The starting design was an 86-residue helical minibinder modelled against a UbiC transcription regulator-associated domain-containing protein from Corallococcus sicarius. Its third and fourth helices lay across the target's strands and neighbouring loops, while its N-terminus paired with a strand. All structures and effects described here came from computational prediction and may not reflect real binding.

Target sequence: MWNAWVETWSGVALASGQERTQTMRIRHPNGPLEQRSTLRHRGAVPGTPGAVRLEWETALEGASYRQVVARSRELRCNTALVRNASDPCATEVLESASSVTTVELLTEPDTLRPLSVRTVRTEAFTVKGQPPVLQREARSFDFEWPRKAKRTTPR

Starting binder: MDIEELIEKLQKYADEKENGKGLSEILQELADVIFDEDNENAAEDLQDAMEELSDFLEEYGDDLDAEIKENLIFLVLQAFSAAFSR

The two are predicted to dock like this:
Amino acid sequence: MWNAWVETWSGVALASGQERTQTMRIRHPNGPLEQRSTLRHRGAVPGTPGAVRLEWETALEGASYRQVVARSRELRCNTALVRNASDPCATEVLESASSVTTVELLTEPDTLRPLSVRTVRTEAFTVKGQPPVLQREARSFDFEWPRKAKRTTPR
Amino acid sequence: MDIEELIEKLQKYADEKENGKGLSEILQELADVIFDEDNENAAEDLQDAMEELSDFLEEYGDDLDAEIKENLIFLVLQAFSAAFSR
Repeated sequence: MWNAWVETWSGVALASGQERTQTMRIRHPNGPLEQRSTLRHRGAVPGTPGAVRLEWETALEGASYRQVVARSRELRCNTALVRNASDPCATEVLESASSVTTVELLTEPDTLRPLSVRTVRTEAFTVKGQPPVLQREARSFDFEWPRKAKRTTPR
Repeated sequence: MDIEELIEKLQKYADEKENGKGLSEILQELADVIFDEDNENAAEDLQDAMEELSDFLEEYGDDLDAEIKENLIFLVLQAFSAAFSR
């Protein structure tokens, strides 16, 4: 039986150690976004035969992202001002914003099944007259894949 | 690339296939993960969609064009990015 995963990765034209970058557009309620995306092939996974490690980095940055974040902050500020009309949020000026998410995917090439996913999201923003703020969140998610019995073998 | 165009291309492909209804449902679940910013259960929904996609690929994956598989990988990766960036 033909291995669809190998054919799919050949179509992406990535070898171990190579990467592909492209720009993706995302519609967002607070404005248009342009996302820079990079797919990296990190090669085989030590201790997990037949698995490969892929890294997917997405970046939201620049003026378009700052405007979307500024709008979101304005909407939250309107709510905060109902609770406290003197909330200092009304005078804040957002100077910069960025969000970078890296998804590490351990996957079997033959099935496209993810074995594990680890994400790191790093958000950074600067309000005029304030120190930069950096926020980092990491999550991990492991998958268990029975052959054909997963739906009929509840724990 | 426009994510909505990617999804529309995959949906059109699914509509043209006899066994495409399952793929169309999976695509909708992935799209919901990507675009519903208020979904507190996005990680669980993504896991459910990935289980369905894995089953679909096991049964029908050999019938898919290489371009369609590439587009599915990009959509899956975008869904992971969205689900875990809340």

On the binder's helix 4, Phe74 and Leu77 rested on target Trp56, while Phe80 and Phe84 covered a hydrophobic patch around target Val117, Phe141 and Phe143. Helix 3 met target Leu112, Arg113 and Pro114. Each mutant carried swaps in the binder and was compared with the parent sequence, the best design up to that point.

M50I+K69E was predicted to bind more weakly than the parent sequence. Met50 in helix 3 had touched target Pro114, whereas Lys69 in helix 4 had no consistent partner. The mutant could not be placed reliably, so contacts offered no explanation.

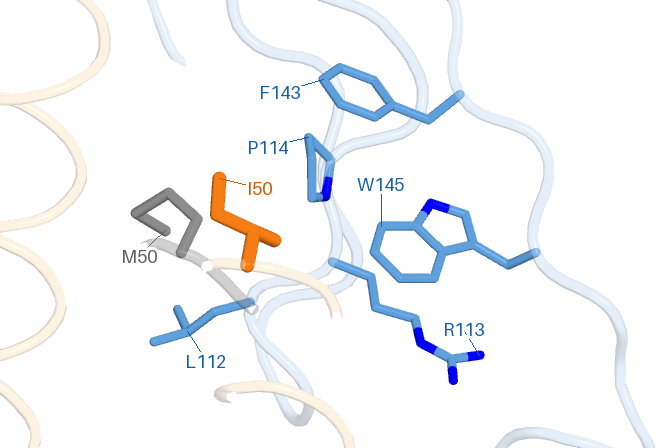
M50I near target Leu112, Arg113 and Pro114, with the old side chain gray, the new one orange and target residues blue. Each close-up shows one of several predicted models, with close polar atoms joined by dashes; the text goes by what most predictions agree on, which may be fewer bonds.

In the presence of E51W+L77Y, predicted binding appeared diminished. Glu51 in helix 3 had lain against target Trp145, and Leu77 against target Trp56. The larger aromatics may have crowded these sites, but the model found no dependable placement.

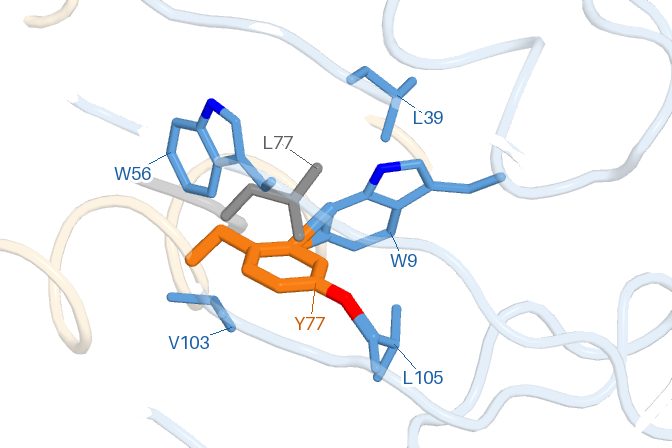
L77Y near target Leu39, Trp56 and Leu105.

For F35Y+L77M, the predicted binding was greatly improved, and this mutant became the parent sequence. The binder shifted, and Tyr35 in helix 2 met target Ile26 and Arg27, where Phe35 had made no lasting contact. Met77 kept target Trp56 and also reached Leu54 and Leu105. A flexible, unbranched side chain plausibly suited that hydrophobic surface, although neither swap was tested alone.

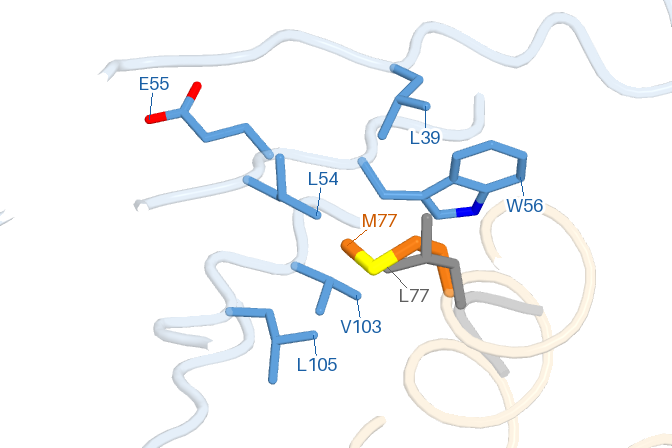
L77M among target Leu54, Trp56 and Leu105.

Once E4D was made, the modelled interaction was strengthened, and the swap was carried forward. In helix 1, both Glu4 and the shorter Asp4 lay against target Arg27 and formed a salt bridge with it, so the contacts did not explain the gain.

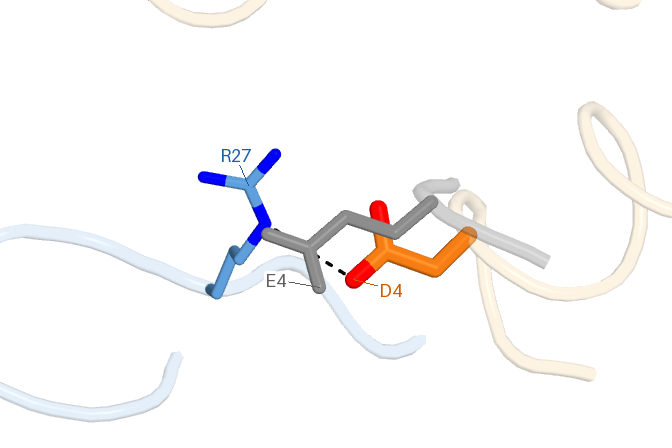
E4D beside target Arg27.

After L57F+E67I, the binder was expected to hold the target far more loosely. Phe57 in helix 3 kept leucine's contacts with target Thr111 and Leu112, and Ile67 in helix 4 settled on target Trp9, which Glu67 had only grazed. However, binder Ile3 left target Ile26 and binder Met50 left target Leu112, suggesting that the new packing came at the expense of the existing fit.

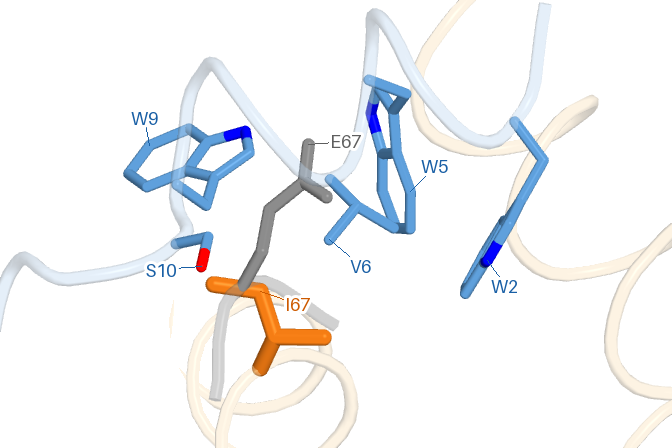
E67I near target Trp5, Val6 and Trp9.

With E37Q+M50F, computed binding was sharply diminished. Glu37, in a binder loop, had hydrogen-bonded to target His28, but Gln37 found no regular partner. Phe50 lay on target Trp5 instead of Leu112 and Pro114. The binder moved, and its Ser54 and Asp55 lost their polar links to target Arg113.

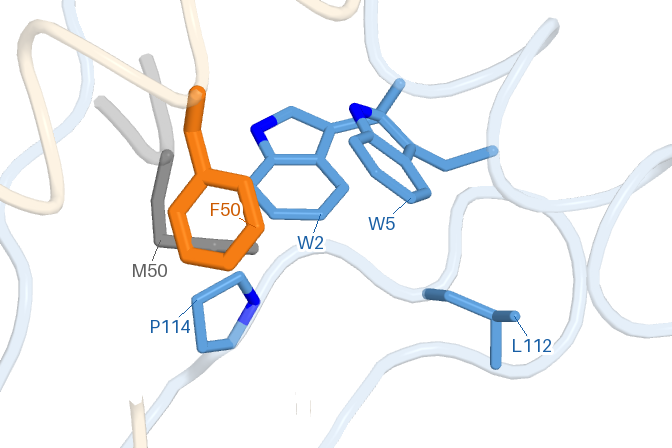
M50F near target Trp5, Leu112 and Pro114.

Q78T+F80W was predicted to be much weaker than the parent sequence. In helix 4, Gln78 had hydrogen-bonded to target Gln35, and Phe80 had nestled among target Leu105, Pro114, Val117 and Phe143. Threonine may have been too short or tryptophan too large, but no trustworthy structure emerged to show which.

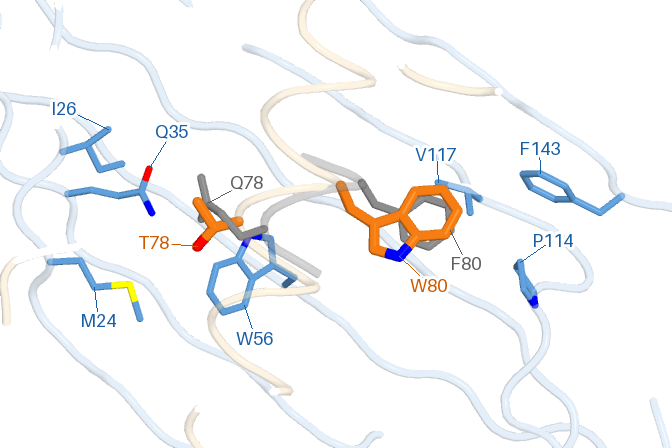
Q78T+F80W near target Gln35, Pro114, Val117 and Phe143.

In the presence of I3T+F84L, modelled binding appeared greatly reduced. Ile3 had covered target Met24 and Ile26 and made a backbone hydrogen bond to Arg25, whereas the smaller, polar Thr3 only brushed them. Leu84 kept target Val117 and Thr119 but lost Phe141. Hydrophobic cover thus shrank at both ends of the binder, a likely reason for the drop.

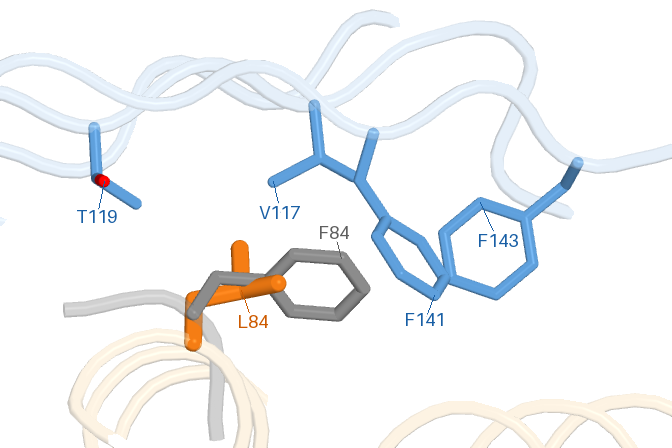
F84L beside target Val117, Thr119 and Phe141.

For D2E+E70K, the prediction was greatly weakened binding. Glu2, near the N-terminus, formed a salt bridge with target Arg25, which Asp2 had scarcely reached. In helix 4, Glu70 had rested on target Trp9 and accepted a hydrogen bond from the Leu14 backbone. Lysine's side chain cannot accept such a bond, and Lys70 hardly met Trp9, so the charge reversal may have outweighed the new bridge.

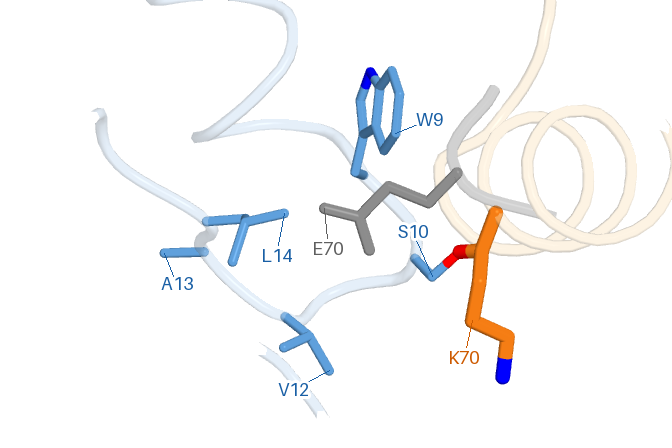
E70K near target Trp9, Ala13 and Leu14.

Once F56Y was made, the predicted interaction remained about as it was, and the parent sequence was retained. Neither ring at this helix 3 position consistently touched the target, so the added hydroxyl probably had little to engage.

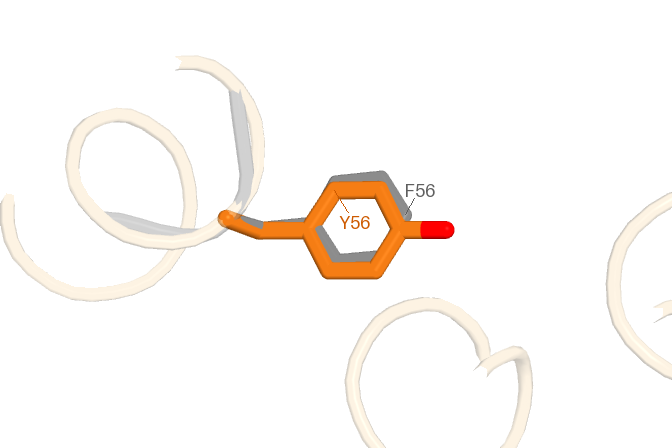
F56Y, with no target residue close enough to be drawn.

After Y35F+F74Y, the binder was expected to hold on about as tightly as the parent sequence, which again stayed in place. Phe35 reached target Ile26 and Arg27, suggesting that the hydroxyl there was dispensable. Tyr74 kept its contacts with target Gln22, Leu39 and Trp56, gaining a hydrogen bond to Gln22 but losing Arg20. The two swaps could also have offset each other.

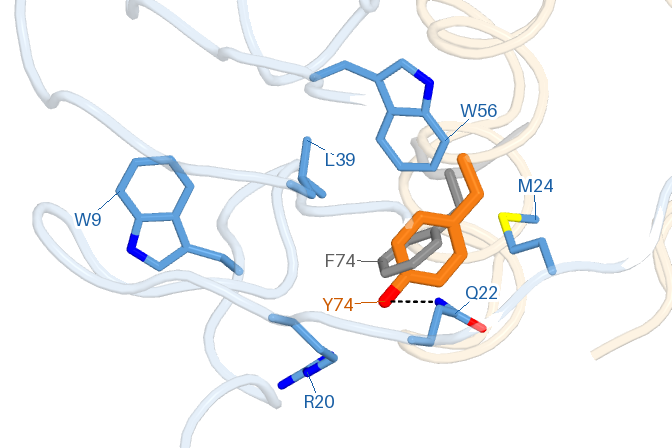
F74Y among target Arg20, Gln22, Leu39 and Trp56.

With E37Y+S81E, computed binding was enhanced, and both swaps entered the parent sequence. Tyr37 exchanged glutamate's hydrogen bond to target His28 for one to the Arg27 backbone and lay across His28 and Pro29. In helix 4, Ser81 had only skimmed target Trp56, Thr58, Thr101 and Val103. Glu81 pressed against them and hydrogen-bonded to Trp56 and Thr58. Both larger side chains seemed to combine packing with polar contact, leaving the credit undivided.

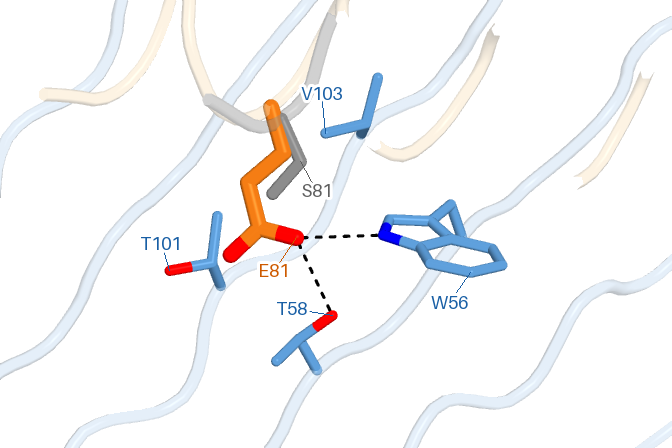
S81E among target Trp56, Thr58, Thr101 and Val103.

Q78I+E81T was predicted to bind far more weakly. Ile78 still touched target Trp56 but could not hydrogen-bond to Gln35. The shorter Thr81 kept target Thr58 and Thr101, yet lost Trp56, Val103 and glutamate's hydrogen bonds. The binder shifted, perhaps because those polar contacts had held helix 4 in register.

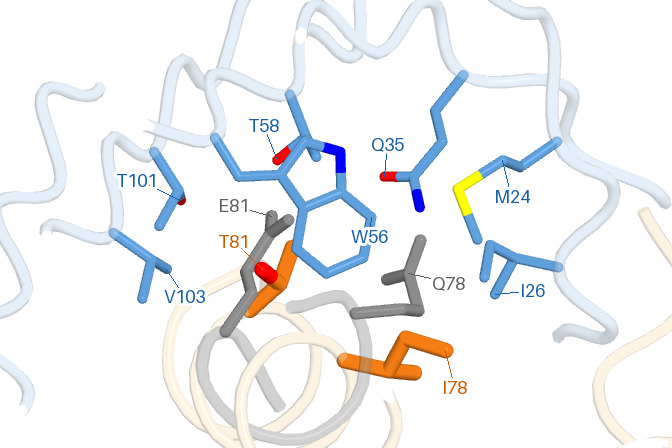
Q78I+E81T near target Gln35, Trp56, Thr58 and Thr101.

In the presence of F84R, modelled binding appeared diminished. Phe84 had covered target Val117, Phe141 and Phe143, whereas Arg84 lay against Thr119 and Arg121. Lost hydrophobic packing and repulsion from the positive charge of target Arg121 probably both contributed.

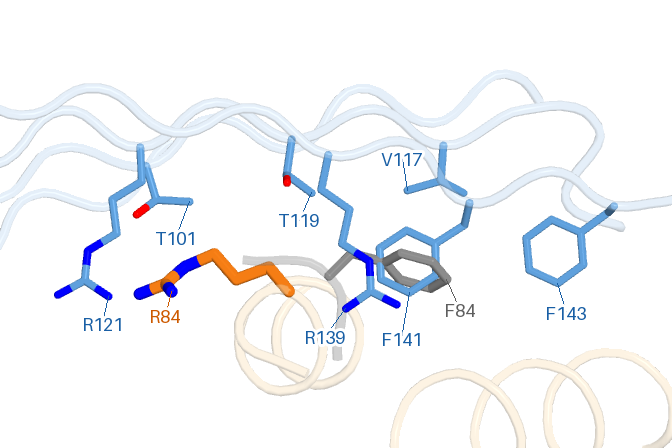
F84R near target Val117, Thr119, Arg121 and Phe141.

For A83Y, the predicted binding was weakened. Ala83 in helix 4 had been only marginally in contact with target Arg139, while Tyr83 rested on Phe141. Elsewhere, binder Tyr37 lost its bond to the target Arg27 backbone, and binder Met50 and Phe74 parted from target Leu112 and Met24, respectively. The added bulk may have unsettled the wider fit.

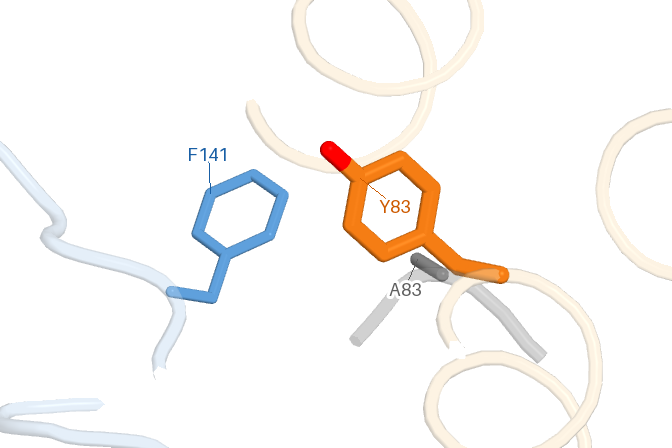
A83Y beside target Phe141.

Once L57G+Q78H was made, the modelled interaction was severely undermined. Gly57 gave up target Thr111 and Leu112, and glycine also tends to destabilize helices. His78 stayed on target Trp56 but lacked the bond to Gln35. The binder moved, drawing its Tyr35 away from target Ile26 and Arg27 and its Tyr37 away from target His28.

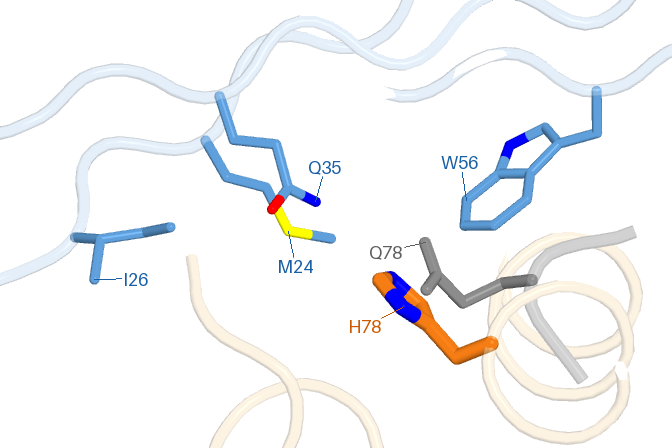
Q78H near target Gln35 and Trp56.

After E52L+L57Y, the binder was expected to grip much more loosely. In helix 3, Leu52 lost the faint contact between Glu52 and target Arg151, while Tyr57 kept target Thr111 and Leu112 and added Asp110. These modest contact changes did not account for so large a drop.

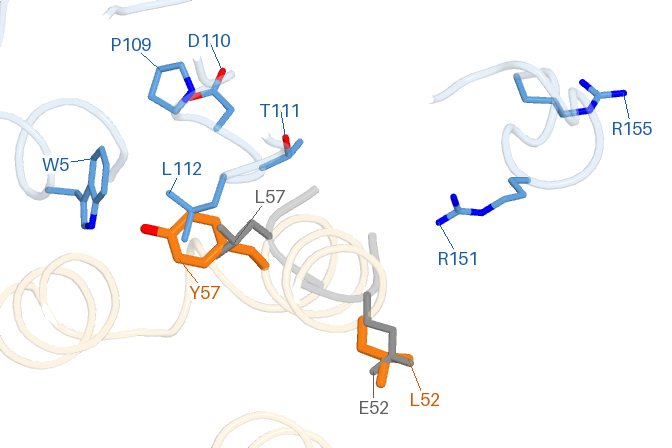
E52L+L57Y near target Asp110, Thr111, Leu112 and Arg151.

The best design overall carried E4D+F35Y+E37Y+L77M+S81E. It had a confidently modelled interface and was predicted to bind far better than the starting design.

Final binder: MDIDELIEKLQKYADEKENGKGLSEILQELADVIYDYDNENAAEDLQDAMEELSDFLEEYGDDLDAEIKENLIFLVMQAFEAAFSR

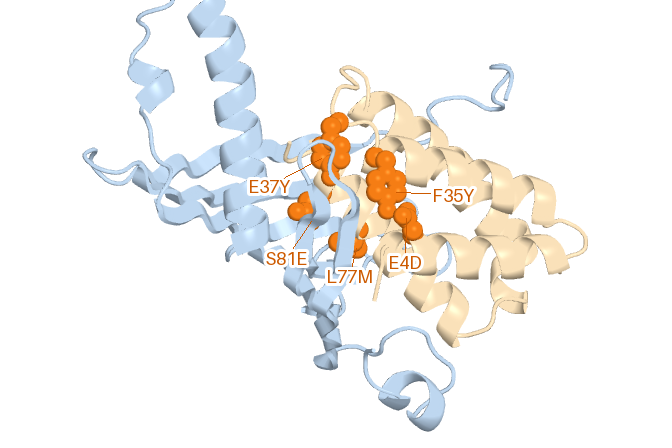
The final complex, with the target pale blue, the binder pale orange and side chains that differ from the start as orange spheres.

The predictions favored an interface built on helix 4, with Met77 over target Leu54, Trp56 and Leu105, an aromatic ring at binder position 74, and Phe80 and Phe84 on the target patch around Val117 and Phe143. Long polar side chains bordered this core, with binder Gln78 bonding to target Gln35 and binder Glu81 to target Trp56 and Thr58. Along the target strand from Met24 to His28, the preferred design offered hydrophobic Ile3, acidic Asp4, an aromatic ring at 35 and Tyr37. Against the target's Leu112 loop, it kept the aliphatic Met50 and Leu57.

The predictions argued against arginine at binder position 84 and tyrosine at 83. More tentatively, since these swaps came in pairs, they disfavored replacing Met50, Leu57 or Gln78, enlarging Phe80, shortening Glu81 and reversing the charge of Glu70, which formed a salt bridge with target Arg20 in the final model. Added contacts often accompanied weaker predicted binding when established ones were lost.